Scientist: The target is the quinol monooxygenase YgiN from Alphaproteobacteria.

Target sequence: MYAVCVKFEIAAGQMAAFLPLVRTNAAASVRDEVGCHRFDVLTDATKPGQVFLYELYDDCAAFDVHLTTPHFHVFDDATNAMIVGKHLDLWDTVTP

Starting antibody Fv: VH: QVQLQQSGAELVKPGASVKLSCKASGYTFTNYVMNWVRQRPEQGLEWIGWINTRYGRTQYNEKFKGKATLTTDTSSSTAYMQLSRLTSEDSAVYFCAREDDPFALGYWGQGTLVTVSA VL: DIVMTQSPATLSVTPGDRVSLSCRASQSVDFFLHWYQQKSHESPRLLIKYATTLESGIPSRFSGSGSGSDFTLSINSVEPEDVGVYYCQNSYGGSYTFGAGTKLELK

A model of the two together, with the target as the first chain:
């Protein structure tokens, strides 16, 4: 399994608009991508403006497919201006 | 221009099967999920199911399992729904509807009237 | 199965009125709620997606609010062309359900 962890910092006042978009991309990824097994959206009341994604794919190639999907591009285009910080952390080995 | 052109009206006998078509144009067929929706006379909308046009994966409303079968032909950009063992309860207008953004039905065909008459 | 309950069943209005249409889910559907308009003898038209996002080309007098299990479609100044039936649809968990609809008509 290939894990993708994303940490977003969201612009002030943009969380209410951002969350439906990221949760829709998460649900579409699991529904429509045979290589996407999990896509969790994490928030914490003590961490305002932060959203963390935990994504599991078959392998790196399956993640590359995710980046080409229409639902990813809809998300990416709609949210780009809301994001003030983004950190991507990739892991090639997942031990349950 | 996104267009969904549905097949013509059907008049069929109880117990028969019918296969409805929805021909898509103006976009890449395999990029968008196709849905089917029923509307019986003077009633609301009922979701039948969706088909992922790239991989052929389906999800059905439990009410329509065993009744409806969704398929596609990617070479002709056409979605199909077969309805089996028809009864008068199945008389309705049947829509195909393409998702634009995921889960939201942004584009609709004109509907196909199916009449089941003894 | 998630049941979507719309109220009122029929709403009689005068042009210029501000109206609100209610949609309640039997369990939380989060933001996975969409609104449609169907005019007589037409196919449905998407108005609002993901509870609050206005679809491109839809007049700004339409708006959506709510999350979880209680949702509202608002028209801030009804036009005669807004006559029709309004449906909410949940998409939570990959299975969809429509409400029974609210008929909007002129007095």
């Amino acid at each position: 399994m290939y894990a993708v962890c994303v940490k977003f910092e969201i612009a002030a006042g943009q969380m209410a608009a951002f969350l439906p978009l990221v949760r829709t991309n998460a649900a579409a990824s699991v529904r429509d991508e045979v290589g996407c097994h999990r896509f969790d959206v994490l928030t914490d009341a003590t961490k305002p403006g932060q959203v963390f994604l935990y994504e599991l794919y078959d392998d790196c190639a399956a993640f590359d497919v995710h980046l080409t999907t229409p639902h990813f591009h809809v998300f990416d285009d709609a949210t780009n201006a809301m994001i003030v910080g983004k950190h991507l952390d990739l892991w090639d080995t997942v031990t349950p | 221009q996104v267009q969904l052109q549905q097949s013509g009206a059907e008049l069929v006998k109880p117990g028969a099967s019918v296969k409805l078509s929805c021909k898509a144009s103006g976009y890449t067929f395999t990029n968008y999920v196709m849905n089917w929706v029923r509307q019986r006379p003077e009633q609301g909308l009922e979701w039948i199911g969706w088909i992922n046009t790239r991989y052929g994966r389906t999800q059905y409303n439990e009410k329509f399992k065993g009744k409806a079968t969704l398929t596609t032909d990617t070479s002709s950009s056409t979605a199909y729904m077969q309805l089996s063992r028809l009864t008068s309860e199945d008389s309705a207008v049947y829509f195909c509807a393409r998702e634009d953004d995921p889960f939201a039905l942004g584009y609709w065909g004109q509907g196909t009237l199916v009449t089941v008459s003894a | 199965d998630i049941v979507m309950t719309q109220s009122p069943a029929t709403l009689s209005v005068t042009p210029g009125d501000r109206v609100s249409l209610s949609c309640r889910a039997s369990q939380s559907v989060d933001f996975f709620l969409h609104w449609y308009q169907q005019k007589s003898h037409e196919s449905p038209r998407l108005l609002i997606k993901y509870a609050t996002t206005l679809e491109s080309g839809i007049p700004s007098r339409f708006s959506g609010s709510g999350s979880g299990s209680d949702f509202t479609l608002s028209i801030n100044s009804v036009e005669p062309e807004d006559v029709g039936v309004y449906y909410c649809q949940n998409s939570y968990g990959g299975s969809y359900t429509f409400g029974a609809g609210t008929k909007l008509e002129l007095k």

All structures and binding effects discussed here are predicted by computation, not measured in a laboratory.

Numbering each chain sequentially, what does VH Phe103Trp do in the first round?

Colleague: It is expected to reduce affinity sharply. Phe103, in CDR-H3, lies against the target's helical residues Thr24, Ala27, Ala28 and Arg31. With tryptophan, no reliable binding pose emerges. The small alanines probably let a phenyl ring sit close to the helix, in a space too tight for an indole.

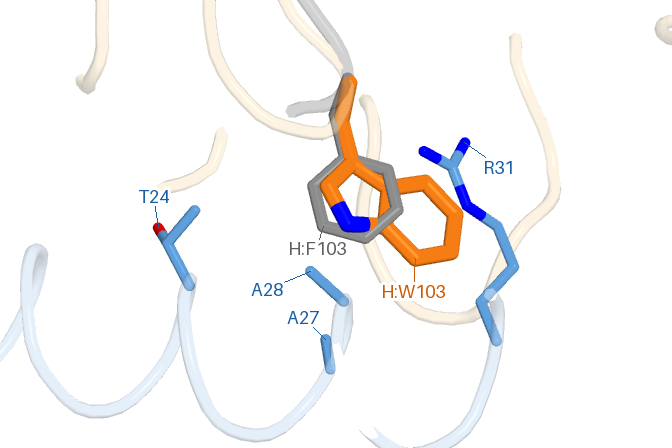
VH Phe103Trp overlaid on the earlier pose near Thr24, Ala27, Ala28 and Arg31, with the old side chain gray, the new one orange and target residues blue. In every panel, a dashed line is a polar contact in that particular model; the discussion ignores those that don't recur across predictions.

Scientist: What about VL Phe31Glu, in CDR-L1?

Colleague: The calculation disfavors it. Like phenylalanine, glutamate touches the target's Pro20 and Arg23, and it adds a salt bridge to Arg23. However, VL Asp30 loses its own bridge to that arginine, so the substitution seems to trade one ion pair for another while giving up a ring.

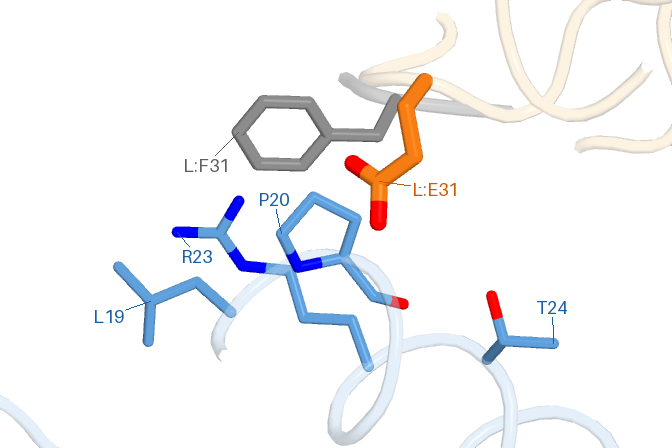
VL Phe31Glu beside the target's Pro20 and Arg23.

Scientist: And VH Pro102Ile, in CDR-H3?

Colleague: The modelled interface deteriorates badly. Proline rests against the target's Thr24, Ala28 and His71, whereas the isoleucine variant cannot be placed with confidence. Proline is compact and restricts the backbone, so it may hold the loop in a shape that fits.

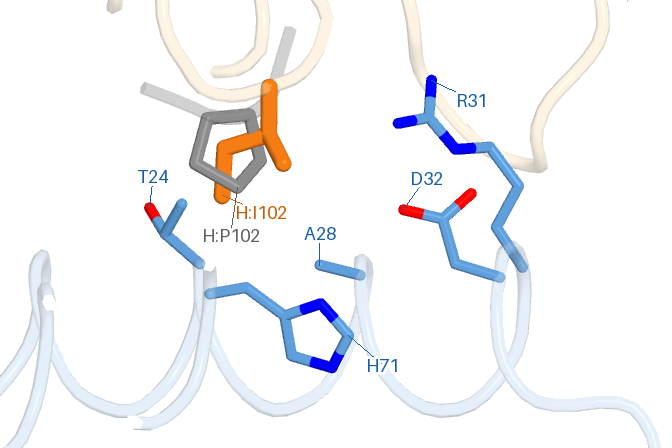
VH Pro102Ile near the target's Thr24, Ala28 and His71.

Scientist: How does VL Phe31His fare?

Colleague: It is predicted to bind more tightly, and becomes the running best. Histidine keeps the packing against the target's Pro20 and Arg23, while adding hydrogen bonds to the Pro20 backbone and to Thr24. A neutral ring with polar atoms appears to suit this partly polar patch.

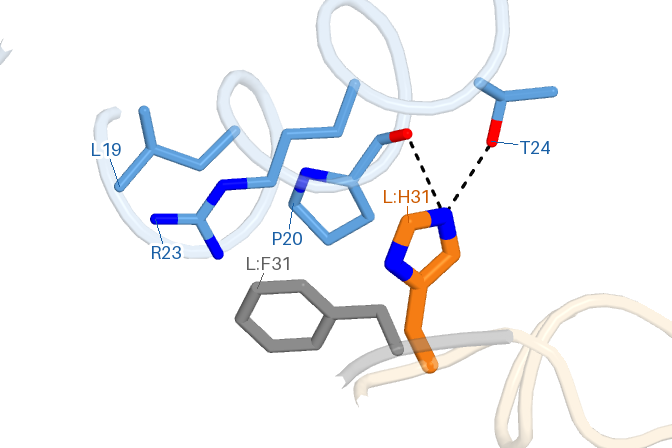
VL Phe31His with the target's Pro20, Arg23 and Thr24.

Scientist: What happens with VH Pro102Val?

Colleague: Predicted binding is much weaker. Of proline's partners on the target, valine only grazes Thr24, and VH Asn31 and Tyr32 come away from the target's Pro70. Valine is close to proline in size, which suggests that the ring's shape and constraint matter more than hydrophobic bulk.

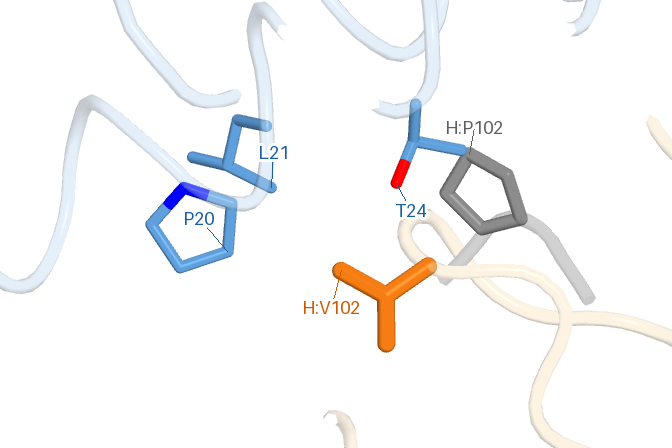
VH Pro102Val near the target's Pro20, Leu21 and Thr24, with the old binder overlaid on the new pose.

Scientist: In CDR-L2, what does VL Tyr50Arg do?

Colleague: It is strongly disfavored. Tyrosine leans on the target's Thr24, and with arginine there is no dependable pose. A flexible, charged chain is probably a poor stand-in for a flat ring, especially against a helix that already carries positive charges.

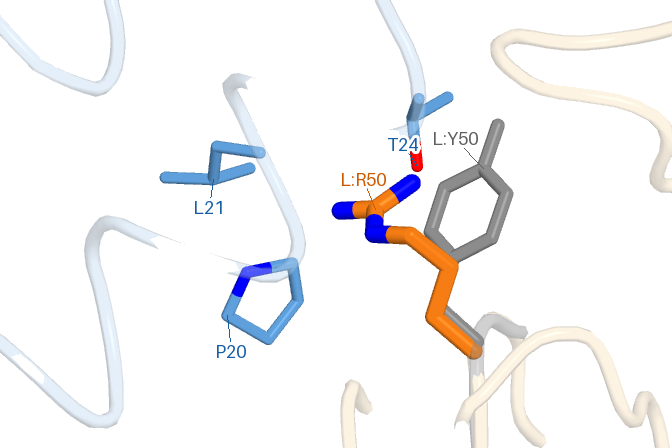
VL Tyr50Arg overlaid on the earlier pose near the target's Pro20, Leu21 and Thr24.

Scientist: What comes of VH Arg57Lys + VH Leu105Met + VL Gly94Tyr?

Colleague: The modelled interface improves, and all three carry forward. In CDR-L3, glycine made no lasting contact, but Tyr94 packs against the target's Ala27 and Arg31 and hydrogen-bonds to the Ala27 backbone. In CDR-H2, Lys57 hydrogen-bonds to the backbone of Arg31, a residue that Arg57 only brushed in the previous running best. VH position 105 has no steady target contact either way. The new contacts plausibly help, but no substitution can be credited alone.

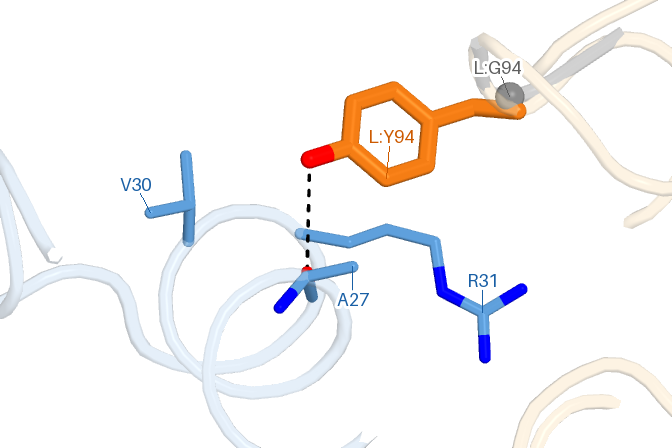
VL Gly94Tyr beside the target's Ala27, Val30 and Arg31.

Scientist: And VH Met105Ile + VL His31Phe + VL Tyr94Ser?

Colleague: This set is expected to reduce affinity. Phe31 packs on the target's Pro20 and Arg23 but lacks histidine's hydrogen bonds. Ser94 gives up tyrosine's contacts, and VH Lys57 loses its backbone hydrogen bond. Ile105, like methionine, makes no steady contact. The result fits the earlier preference for histidine, though the losses cannot be separated.

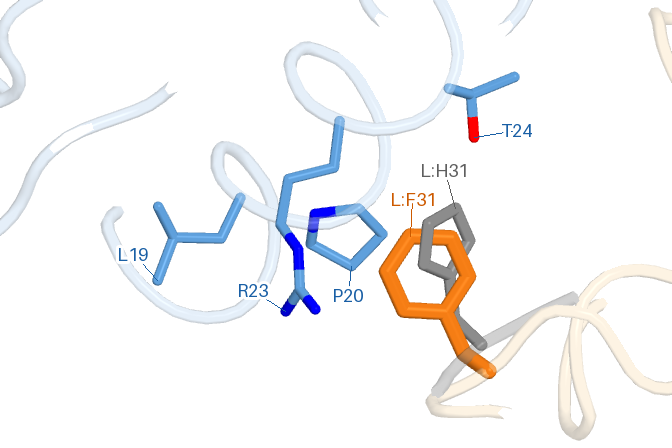
VL His31Phe near the target's Pro20, Arg23 and Thr24.

Scientist: The next round is VH Phe103Leu + VL Phe32Arg + VL Tyr94Phe.

Colleague: It is predicted to bind far more weakly, with no credible pose. VH Phe103 and VL Phe32 both covered the target's Thr24 and Ala27. Those rings go, a charge arrives at that largely nonpolar patch, and VL position 94 loses its hydroxyl. Any of these could contribute.

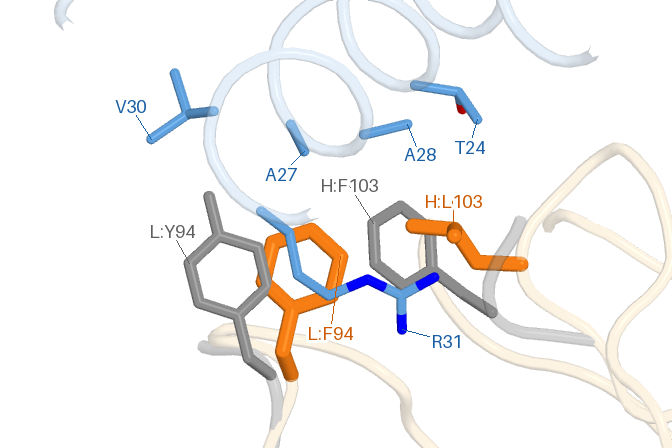
VH Phe103Leu and VL Tyr94Phe overlaid on the earlier pose near the target's Thr24, Ala27, Ala28 and Arg31.

Scientist: How about VH Pro102Val + VH Phe103Pro + VL Phe32Leu?

Colleague: The calculation heavily disfavors them and finds no convincing placement. All three original residues packed around the target's Thr24. Pro102Val was already damaging alone, so this says little about the other two, although moving the proline along the loop brings no rescue.

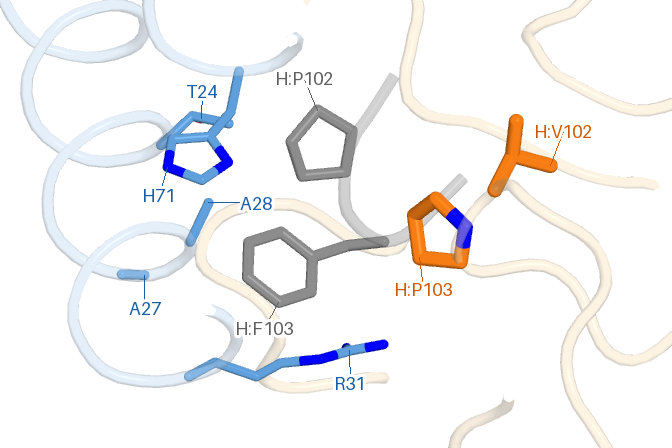
VH Pro102Val and VH Phe103Pro near the target's Thr24, Ala27, Ala28 and His71.

Scientist: What does VH Asn31Tyr do in CDR-H1?

Colleague: Predicted affinity is about unchanged, so asparagine stays. Either side chain rests on the target's Pro70. VH Asn52 gains a hydrogen bond to the backbone of the target's Asp32, but neither that nor the larger ring yields a net benefit.

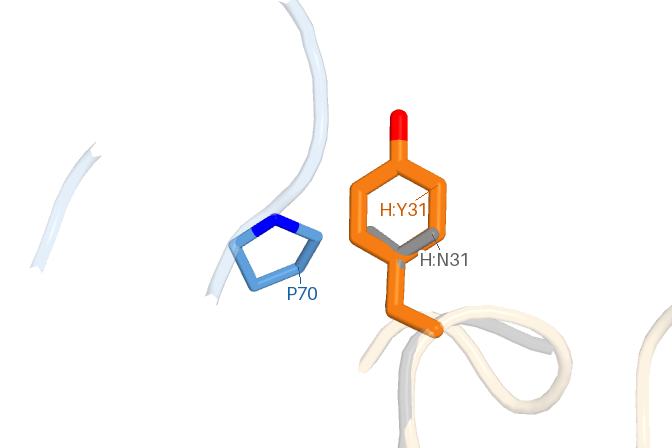
VH Asn31Tyr beside the target's Pro70.

Scientist: And VH Glu99Leu + VL Tyr94His + VL Tyr96Phe?

Colleague: A large drop in affinity is expected, and the pose becomes uncertain. All three positions met the target's Arg31: Glu99 through a salt bridge, Tyr96 through a hydrogen bond and Tyr94 through packing. Removing the acid and the hydroxyls probably leaves that charge poorly satisfied.

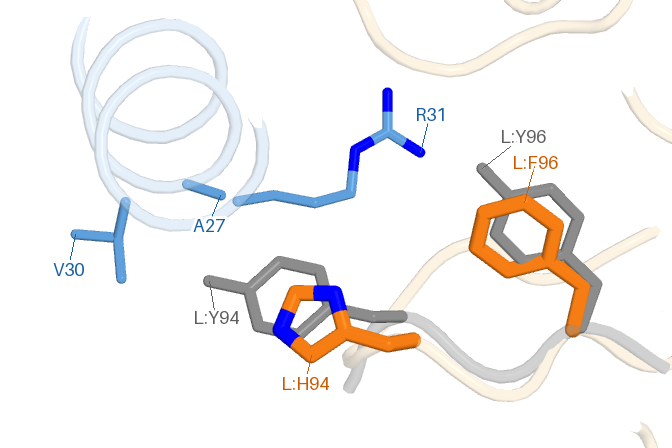
VL Tyr94His and VL Tyr96Phe overlaid on the earlier pose near the target's Ala27, Val30 and Arg31.

Scientist: How does VH Asn52Val turn out?

Colleague: The calculation favors it, and it joins the running best. In CDR-H2, asparagine scarcely reached the target's Asp32, while valine packs against it. The gain seems to come from a closer fit, since even a charged residue offers carbon atoms to lean on.

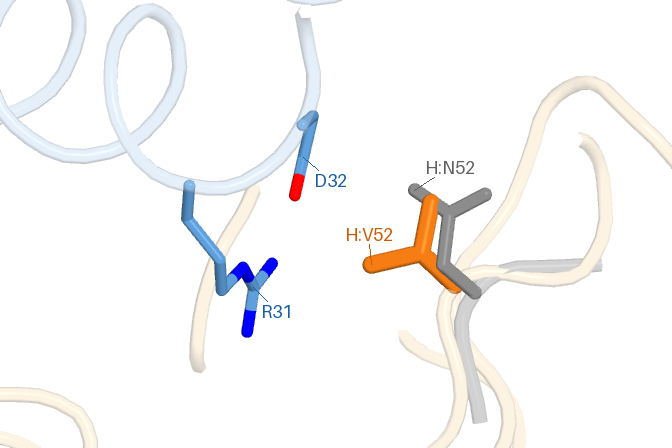
VH Asn52Val next to the target's Arg31 and Asp32.

Scientist: What about VH Glu99Gln + VL Phe32Leu + VL Tyr94Ala?

Colleague: The modelled interface deteriorates severely, leaving no trustworthy pose. Glutamine resembles glutamate in shape but cannot form the salt bridge to the target's Arg31. The two VL substitutions also strip away rings that covered Ala27, so lost charge and lost packing are both candidate causes.

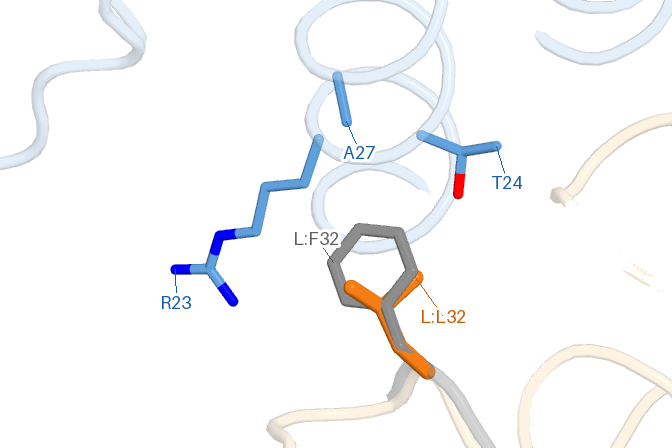
VL Phe32Leu overlaid on the earlier pose near the target's Arg23, Thr24 and Ala27.

Scientist: And VH Lys57Gln + VH Glu99His + VL Asp30Glu?

Colleague: Much weaker binding is predicted, again without a settled pose. Lys57 bonded to the backbone of the target's Arg31, Glu99 paired with its side chain, and Asp30 paired with Arg23. VL position 30 stays acidic, so losing Glu99 is a likelier cause, though it is never replaced alone.

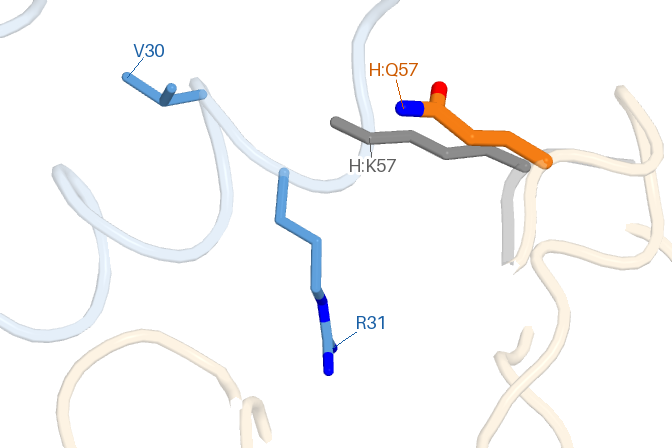
VH Lys57Gln overlaid on the earlier pose near the target's Val30 and Arg31.

Scientist: What does VH Val33Arg do?

Colleague: It is expected to reduce affinity greatly. This CDR-H1 valine sits against the target's Arg31, and the variant has no well-defined pose. A long, positive side chain would probably both crowd and repel that arginine.

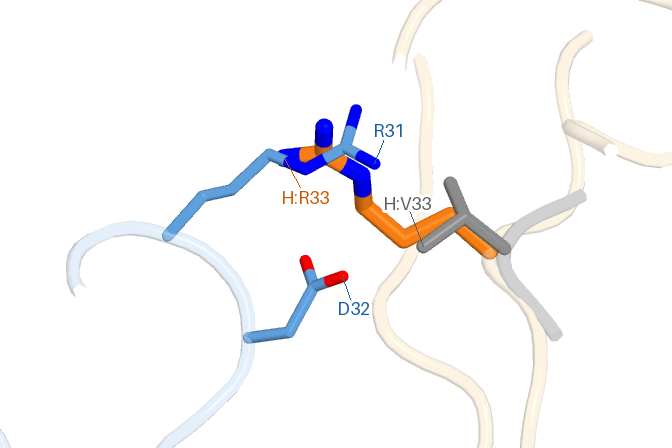
VH Val33Arg overlaid on the earlier pose near the target's Arg31 and Asp32.

Scientist: What about VH Asp101Glu, in CDR-H3?

Colleague: The calculation is essentially indifferent, and aspartate remains. Glutamate's extra reach turns a glancing touch on the target's Val74 into packing, but an acid may have little to gain from a nonpolar partner.

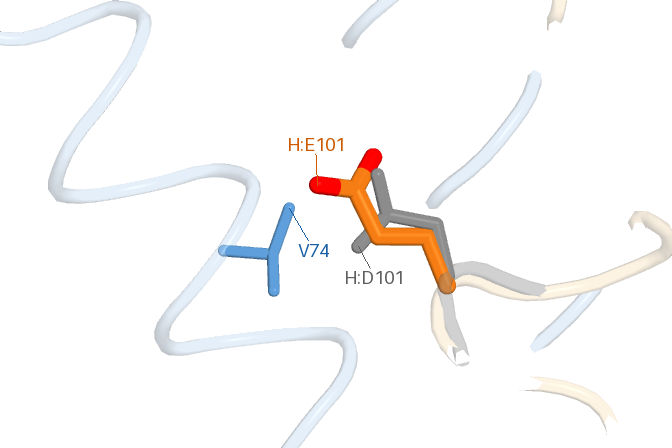
VH Asp101Glu beside the target's Val74.

Scientist: And VH Tyr55Leu, in CDR-H2?

Colleague: The modelled interface holds about level, so tyrosine is kept. Both residues pack on Val34 in a target loop, suggesting that this contact needs nonpolar surface but not necessarily a ring.

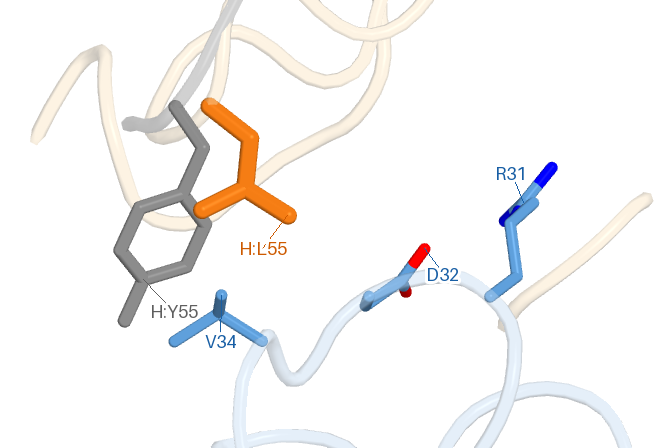
VH Tyr55Leu near the target's Arg31, Asp32 and Val34.

Scientist: Which design is best overall?

Colleague: The one carrying VH Asn52Val + VH Arg57Lys + VH Leu105Met + VL Phe31His + VL Gly94Tyr. It is predicted to bind far more tightly than the starting antibody, with a confidently modelled interface.

Its sequence is: VH: QVQLQQSGAELVKPGASVKLSCKASGYTFTNYVMNWVRQRPEQGLEWIGWIVTRYGKTQYNEKFKGKATLTTDTSSSTAYMQLSRLTSEDSAVYFCAREDDPFAMGYWGQGTLVTVSA VL: DIVMTQSPATLSVTPGDRVSLSCRASQSVDHFLHWYQQKSHESPRLLIKYATTLESGIPSRFSGSGSGSDFTLSINSVEPEDVGVYYCQNSYGYSYTFGAGTKLELK

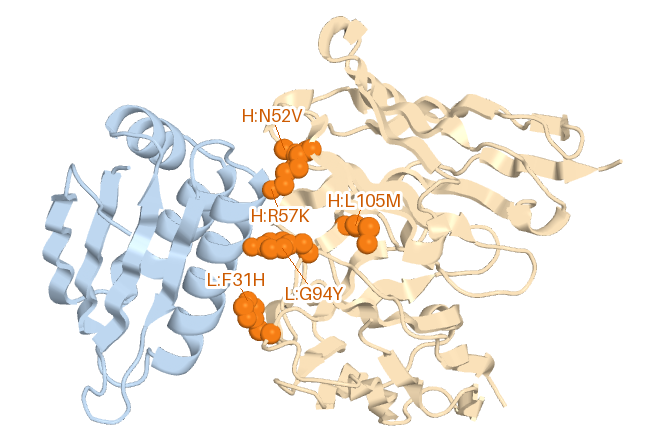
The final complex, with the target pale blue, the binder pale orange and side chains that differ from the start as orange spheres.

Scientist: So what does this target want from a binder?

Colleague: The predictions favor close packing along the helix from Pro20 to Arg31. Its Thr24, Ala27 and Ala28 patch suits proline at VH 102, phenylalanine at VH 103, and rings at VL Phe32 and Tyr50. Histidine at VL 31 adds hydrogen bonds at Pro20 and Thr24.

The target's Arg31 is best surrounded: an acid at VH 99, tyrosines at VL 94 and 96, packing from VH Val33 and Trp50, and VH Lys57 at its backbone. VL Asp30 pairs with the target's Arg23, and a small nonpolar residue at VH 52 fits against its Asp32. Support for VH 57 and 99 and VL 30, 32, 94 and 96 comes only from contacts and combined substitutions.

The calculations argue against replacing VH Pro102, enlarging VH Phe103, placing arginine at VH 33 or VL 50, or adding a competing acid at VL 31. VH positions 31, 55 and 101 appear tolerant, but the substitutions tried there bring no predicted gain.